# A minibinder against the ChsH2 OB-fold domain

The target is a bacterial ChsH2 C-terminal OB-fold domain-containing protein, possibly just one domain of it. The site is a largely nonpolar face of β-strands bordered by proline-rich loops, and a 64-residue minibinder meets it with two helices and their connecting loop.

Target sequence: MENMANKVARIPNLVDWSTGEVRLMSAKCNSCGTYFFPREHYQHRPGCSREGVENVLLPHKGKLASYTIQYYPCPAPFKTEKKITPYGIGLVEFEDEKIQVAGIITDTDLKSLKMGMEMETTILEMFTNEEKQQVVTWAFKAVK

Starting binder: GEEKREVEIEVGGKNYKITLKRKHAKILLKLYKQYKPFMDDEELIELFKSFVKSDEDSDIELLQ

Predicted starting complex, target first:
């Protein structure tokens, strides 16, 4: 568990670390049962009344559904002070919620990646802002 | 799979055709949907160009 004091999310309201485990902030429609991430991307099933949307945290862990290896430095949404190449980008599936989320794979030997492996949600430190806060975004790492 | 797929993505009023491996196309489309509301258009296009650059025999083409 990293020290989360003085950290701010690059994009607000997408990642939560208040309970000690890092989790993604999703929304669920209680009418059609569909989950959405980001919460702004409401994809209700056809015929849904669209009533009863609630905020929910996704589980801390999911399964690696797909990945790719990137060989060039990340542009803006993943831009970090510490340059990393190569790095992974994966789709992590939350099986009960039937949703996949894309994110950078960090703190993981890239040669160990295989589809179906267990992943946990973590944060990626990007840069320090002018207020001396560490700006972070979500990422995934292999469960050790 | 390893087969190629074409996807069309609208960014900043312009349409782009991106050709890449099917499994990488799924990742690209998810990135697009996730970040579209939070990134400016130039940043999003640079992300896709970087993604395509890492993928063998892939291409991104402005259609307009």
């Amino acid at each position: 568990m990293e020290n989360m004091a003085n950290k701010v999310a690059r994009i607000p309201n997408l990642v939560d670390w208040s309970t000690g485990e890092v989790r993604l902030m999703s929304a669920k429609c209680n009418s059609c049962g569909t989950y959405f991430f980001p919460r702004e991307h409401y994809q209700h099933r056809p015929g849904c009344s669209r009533e009863g949307v609630e905020n929910v945290l996704l589980p801390h862990k999911g399964k690696l559904a797909s990945y790719t290896i990137q060989y060039y430095p990340c542009p803006a949404p993943f831009k970090t002070e510490k340059k990393i190449t190569p790095y992974g980008i994966g789709l992590v599936e939350f099986e009960d919620e039937k949703i996949q989320v894309a994110g950078i794979i960090t703190d993981t030997d890239l040669k160990s990646l295989k589809m179906g492996m267990e992943m946990e949600t973590t944060i990626l430190e990007m840069f320090t802002n002018e207020e001396k806060q560490q700006v972070v975004t979500w990422a995934f790492k292999a469960v050790k | 799979g390893e087969e190629k797929r074409e996807v069309e993505i609208e960014v900043g009023g312009k349409n782009y055709k991106i050709t890449l491996k099917r499994k990488h196309a799924k990742i690209l489309l998810k990135l697009y949907k996730q970040y579209k509301p939070f990134m400016d258009d130039e940043e999003l296009i640079e992300l896709f160009k970087s993604f395509v650059k890492s993928d063998e025999d892939s291409d991104i083409e402005l259609l307009q």

Nothing here is measured in a lab: the structures are predicted, and each effect is judged from the computed interface. Each candidate makes one substitution in the parent sequence, meaning the best binder so far, and is compared with it.

## The two ends of helix 1

The first candidate is Q34W. Late in helix 1, the binder's Q34 lies against target F37, P38 and A102 and hydrogen-bonds to the backbone of A102. The modelled interface deteriorates sharply. Tryptophan reaches target L14, P38 and W138 but loses the backbone bond, and the binder's F38 gives up L14 and P38. The large ring probably competes with its neighbour while leaving a backbone group without a partner.

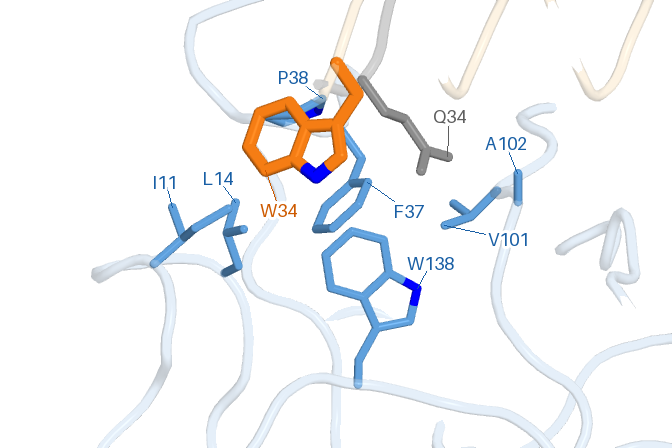
Q34W beside target F37, P38, A102 and W138, with the old side chain gray, the new one orange and target residues blue. Each close-up shows one of several predicted models, with close polar atoms joined by dashes; the discussion ignores those that don't recur across predictions.

At the other end of the helix, K23R changes a lysine that only grazes target S66 and Y67. The ranking is essentially unchanged. Arginine hydrogen-bonds to the backbone of Y67, but such a peripheral bond may be worth little against competing water. The parent keeps its lysine.

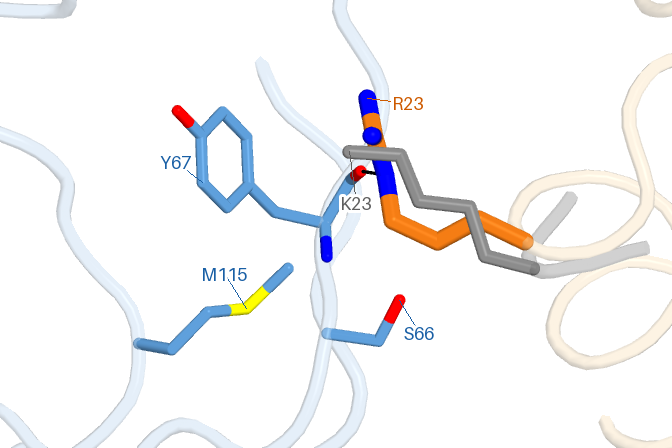
K23R near target S66, Y67 and M115.

## Along helix 2

E43S shortens a glutamate that rests against A76 in a target loop. This candidate comes out level with the parent and is not kept. Serine hardly reaches target P75 and A76, which suggests that the glutamate's contact contributes little in this background.

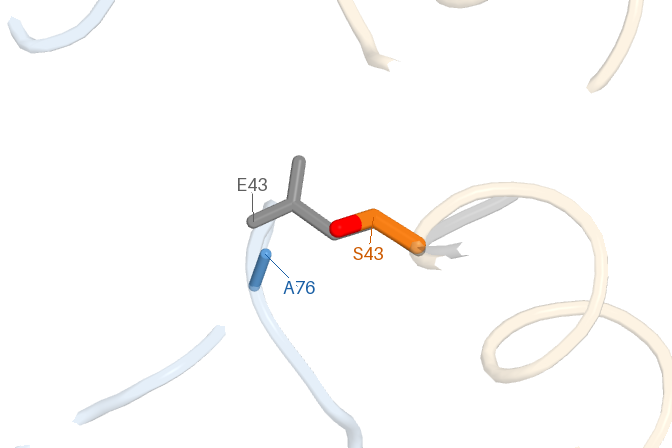
E43S next to target A76.

Further along comes S54N. The serine sits against target Q70, hydrogen-bonding to it and to the backbone of target Y71. The candidate ranks better and becomes the parent sequence. Asparagine preserves those bonds and also touches target Y72, so the gain may come from its longer reach. Elsewhere, binder K23 now engages target Y67, while binder F51 loses contact with Q70.

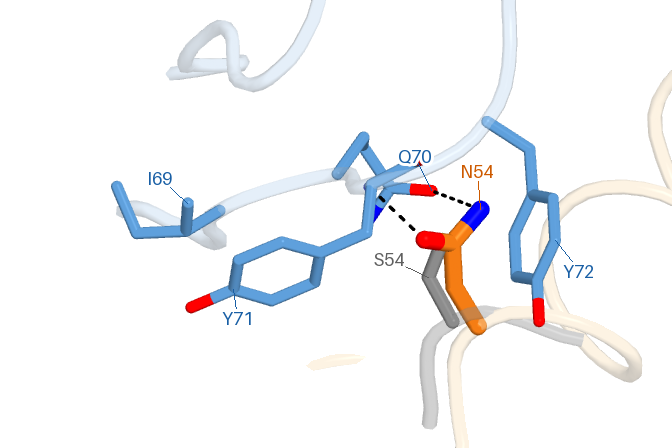
S54N alongside target Q70, Y71 and Y72.

## The connecting loop and the face of helix 1

F38E puts a charge in the binder's loop, where phenylalanine covers target I11, L14 and P38. The predicted effect is negative. Of that patch, glutamate retains only I11. A carboxylate is costly to strip of water and is presumably a poor substitute for an aromatic ring on these nonpolar side chains.

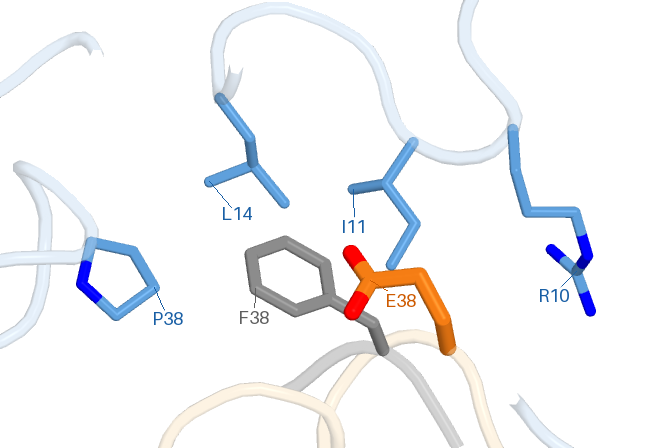
F38E facing target I11, L14 and P38.

L31R replaces a helix 1 leucine that nestles among target F78, I89 and A102. It comes out behind in the prediction. Arginine contacts I89 alone, and binder Y35 also loses target P77. The likely trouble is that this hydrophobic hollow offers nothing to compensate a positive charge.

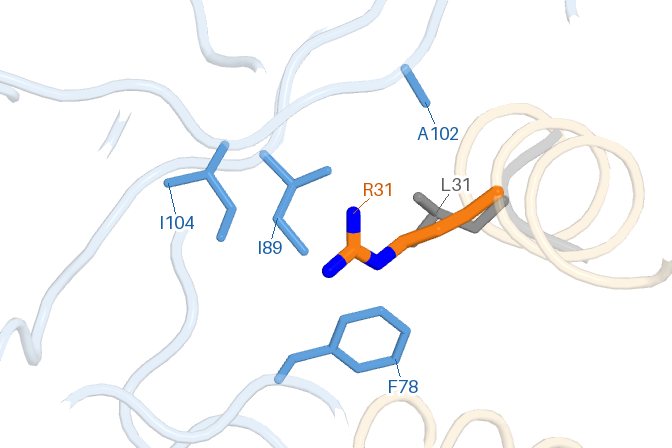
L31R among target F78, I89 and A102.

K23R returns on the parent carrying N54, where the lysine already touches target Y67 and bonds to its backbone. The prediction hardly moves. Arginine makes the same hydrogen bond without the close packing, apparently offering nothing that lysine lacks.

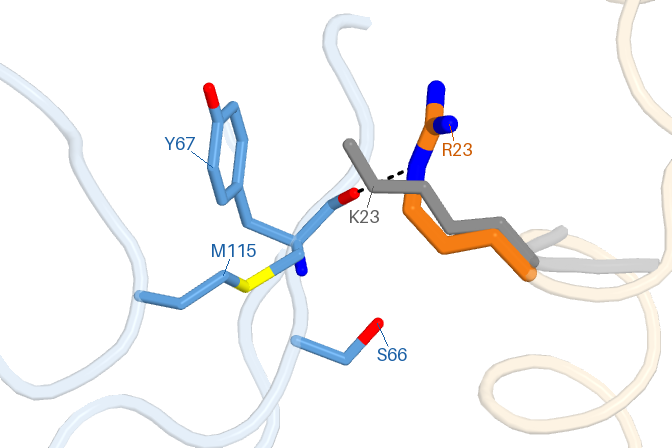
K23R with target S66, Y67 and M115.

K30I alters a lysine that lies along target L91 and Q100 and hydrogen-bonds to the Q100 backbone. The candidate ranks about the same, and K30 stays. Isoleucine holds on to L91 only, but binder K26 picks up a hydrogen bond to Q100, which may offset the loss.

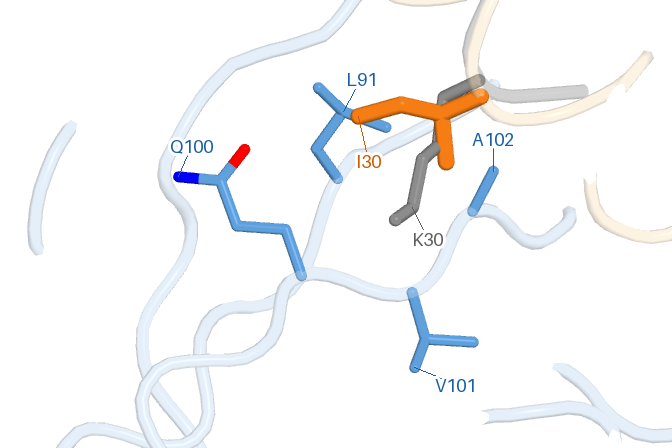
K30I beside target L91, Q100 and A102.

## The middle of helix 2

S50W exchanges a small serine, in contact with target P75, for the largest side chain. The predicted effect is neutral, so serine remains. Tryptophan spreads over target Q70, Y72, P75, F78, Y87 and I89, with hydrogen bonds to Y87 and the backbones of Y72 and P73. Meanwhile, binder K23 and M39 lose target Y67 and A76, respectively. Those losses might cancel the gain, but the contacts do not really explain why so much new packing achieves so little.

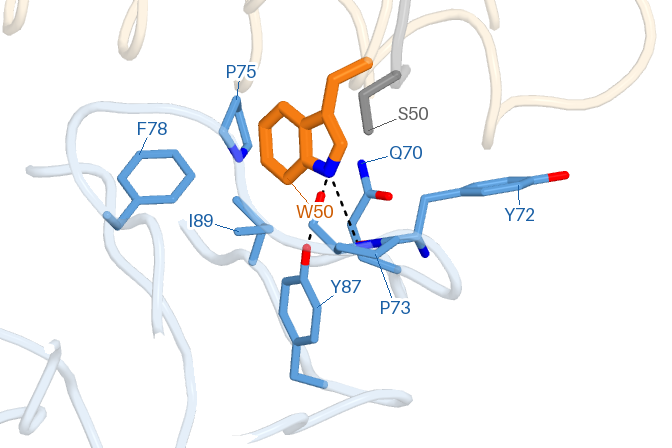
S50W amid target Y72, P75, F78, Y87 and I89.

Next door, F51Y adds a hydroxyl to a ring that sits on target T68 and I89. The modelled interface deteriorates. Tyrosine keeps I89 but trades T68 for target Q70, and the hydrogen bond from binder H24 to T68 disappears. Accommodating the hydroxyl may shift the ring enough to disturb the fit around that strand.

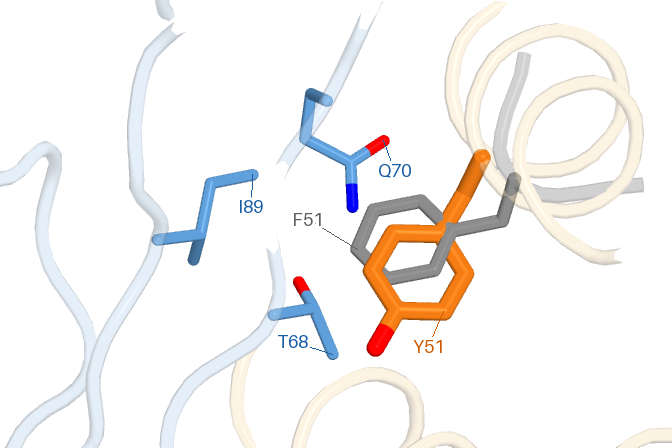
F51Y against target T68, Q70 and I89.

## Around the rim

K23I removes the amino group from the lysine that touches target Y67 and bonds to its backbone. The candidate finishes roughly even with the parent. Isoleucine only brushes Y67, while binder K26 finds a hydrogen bond to target S66. Together with the arginine results, this suggests that the bond from position 23 is dispensable.

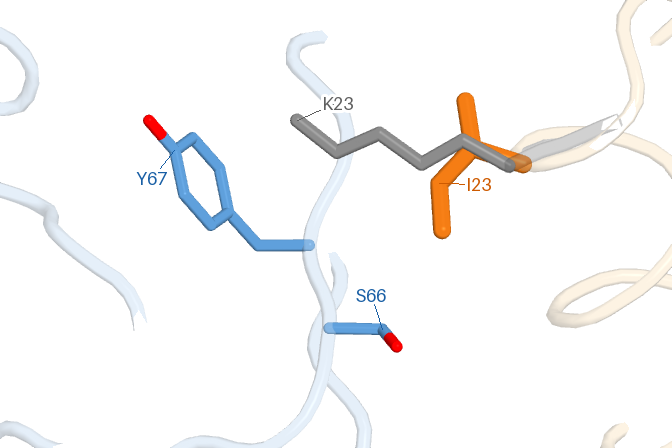
K23I near target S66 and Y67.

With K33T, a lysine leaning on target H41 becomes a short, branched residue. There is no appreciable change in rank. Threonine nearly loses H41, and its neighbours rearrange: binder Q34 gains bonds to the backbones of target F37 and Q100, while binder K30 loses its bond to Q100. The lysine side chain seems to matter little, though the parent retains it.

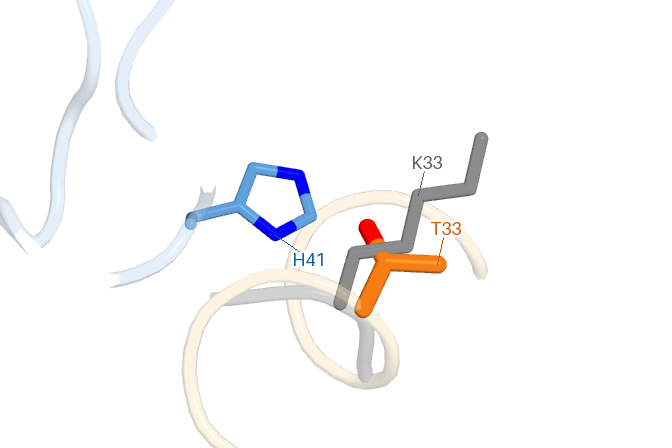
K33T next to target H41.

L47I moves the branch point of a leucine that just skims target P75, A76 and P77. The modelled interface holds steady, and the substitution is not carried forward. Isoleucine sits more closely on both prolines, but binder M39 loses A76, so contact with this loop may simply be redistributed.

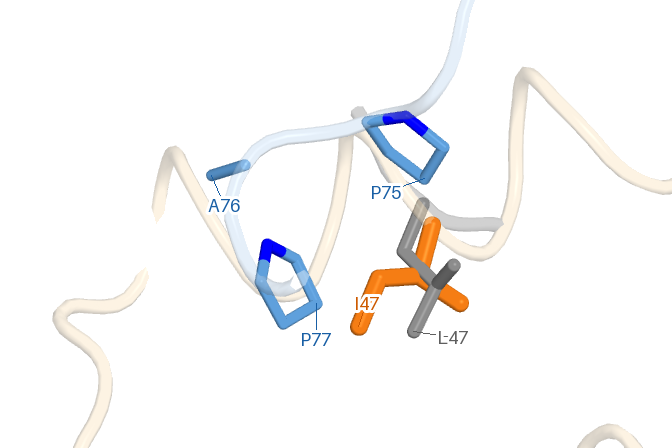
L47I by target P75, A76 and P77.

## The C-terminal part of helix 2

N54M replaces the asparagine that touches target Q70 and Y72 and hydrogen-bonds to Q70 and the Y71 backbone. It comes out ahead in the prediction, and M54 enters the parent sequence. Methionine gives up those bonds and lies across target T68 and Q70. Helix 1 adjusts too: binder I27 reaches target G90, and binder Q34 bonds to the backbones of target F37 and Q100 as binder K30 releases Q100. The progression from serine through asparagine to methionine suggests that reach and packing count for more here than hydrogen bonding.

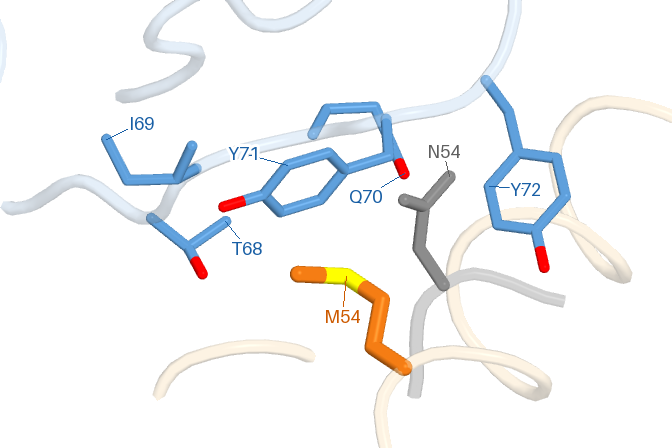
N54M alongside target T68, Q70, Y71 and Y72.

F51W enlarges a ring that, in this parent, rests on target I89 alone. The candidate ranks worse. Tryptophan keeps I89 and adds target T68, but neighbouring binder S50 loses its hydrogen bond to target Q70 and its contact with Y72. As with tyrosine, something larger than phenylalanine appears to unsettle the surrounding fit.

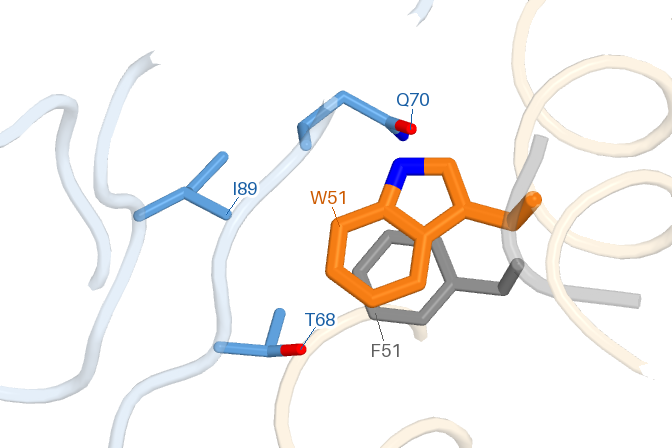
F51W against target T68, Q70 and I89.

D55E lengthens an aspartate just beyond helix 2 that has no persistent contact with the target. The effect in the prediction is negative. Glutamate makes no lasting contact either, and the distant bond from the backbone of binder K33 to target H41 is lost. The contacts offer no clear explanation.

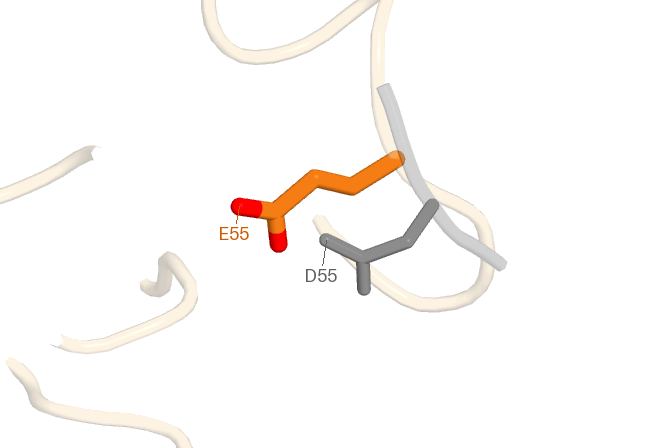
D55E, with no target residue close enough to be drawn.

## Helix 1 over the strands

K30I is now made on the parent carrying M54, where the lysine lies against target L91 and A102. This time it falls behind in the prediction. Isoleucine again touches only L91, and binder K26 again bonds to target Q100, but binder I27 loses target S66 and G90, and binder L31 loses target I89. A β-branched residue may be harder to accommodate in the adjusted position of helix 1, so tolerance in one parent need not carry into another.

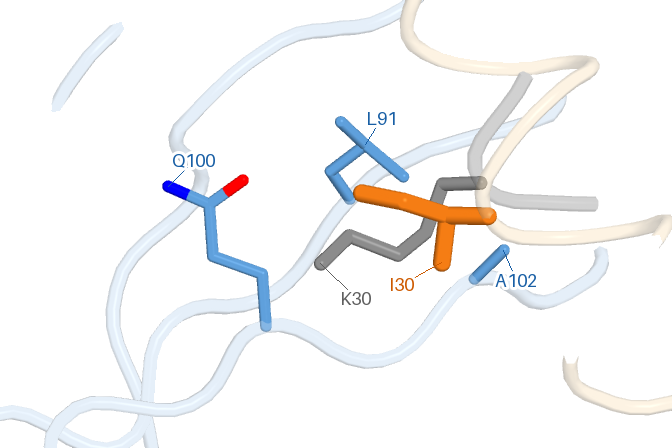
K30I with target L91, Q100 and A102.

I27M puts a flexible, unbranched chain in place of an isoleucine that spans two target strands, touching S66, Y67 and T68 on one and I89 and G90 on the other. The modelled interface deteriorates. Methionine keeps the first strand but exchanges I89 and G90 for target L91, and binder Q34 loses its bonds to the target backbone at F37 and Q100. Hydrophobicity alone seems insufficient without isoleucine's compact shape.

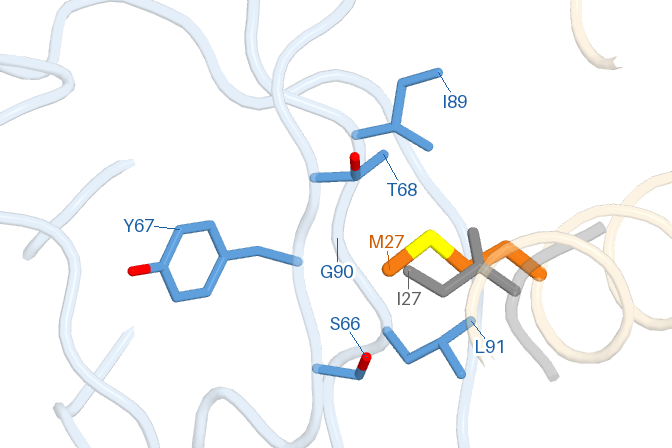
I27M over target S66, T68, I89, G90 and L91.

I27K introduces a charge at that same isoleucine, seated between target S66–T68 and I89–G90. This candidate ranks far worse. Lysine touches the same target residues as methionine, while binder K23 loses its bond to target Y67, and binder Q34 and Y35 both lose interactions with target F37. Burying a charge probably adds a heavy penalty to the poorer shape.

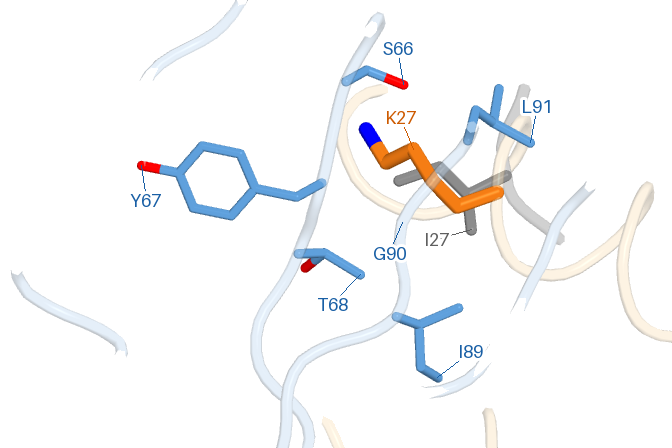
I27K over target S66, T68, I89, G90 and L91.

## The whole interface

The best design is the N54M candidate. It differs from the start only by S54M, reached by way of asparagine, and it ranks better than the start, with a confidently predicted interface.

Final binder: GEEKREVEIEVGGKNYKITLKRKHAKILLKLYKQYKPFMDDEELIELFKSFVKMDEDSDIELLQ

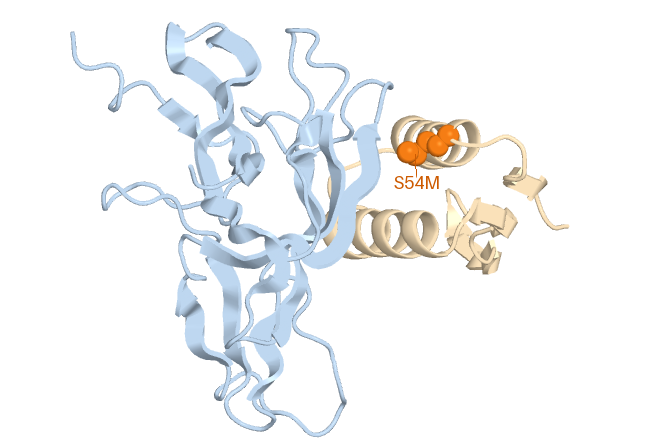
The final complex, with the target pale blue, the binder pale orange and the changed side chain, M54, as orange spheres.

The predictions favor a closely fitted nonpolar centre on the target's strands: binder I27 between target T68 and G90, binder L31 against target I89 and A102, and binder F51 on I89. At binder position 54, methionine lying over target T68 and Q70 is preferred to the smaller polar residues tried.

Toward the target's loops, they favor glutamine at binder position 34, where it bonds to the target backbone, and phenylalanine at 38 to cover target I11, L14 and P38. Binder Y35 makes broad contact nearby and binder H24 bonds to target T68, though neither is tested by substitution. Binder positions 23, 33, 43, 47 and 50 tolerate the changes tried without benefiting, even when contacts are added.

The predictions argue against charges at binder positions 27, 31 and 38, methionine at 27, tryptophan at 34 and larger aromatics at 51. With M54 in place, they also favor keeping the long lysine at 30 and the short aspartate at 55.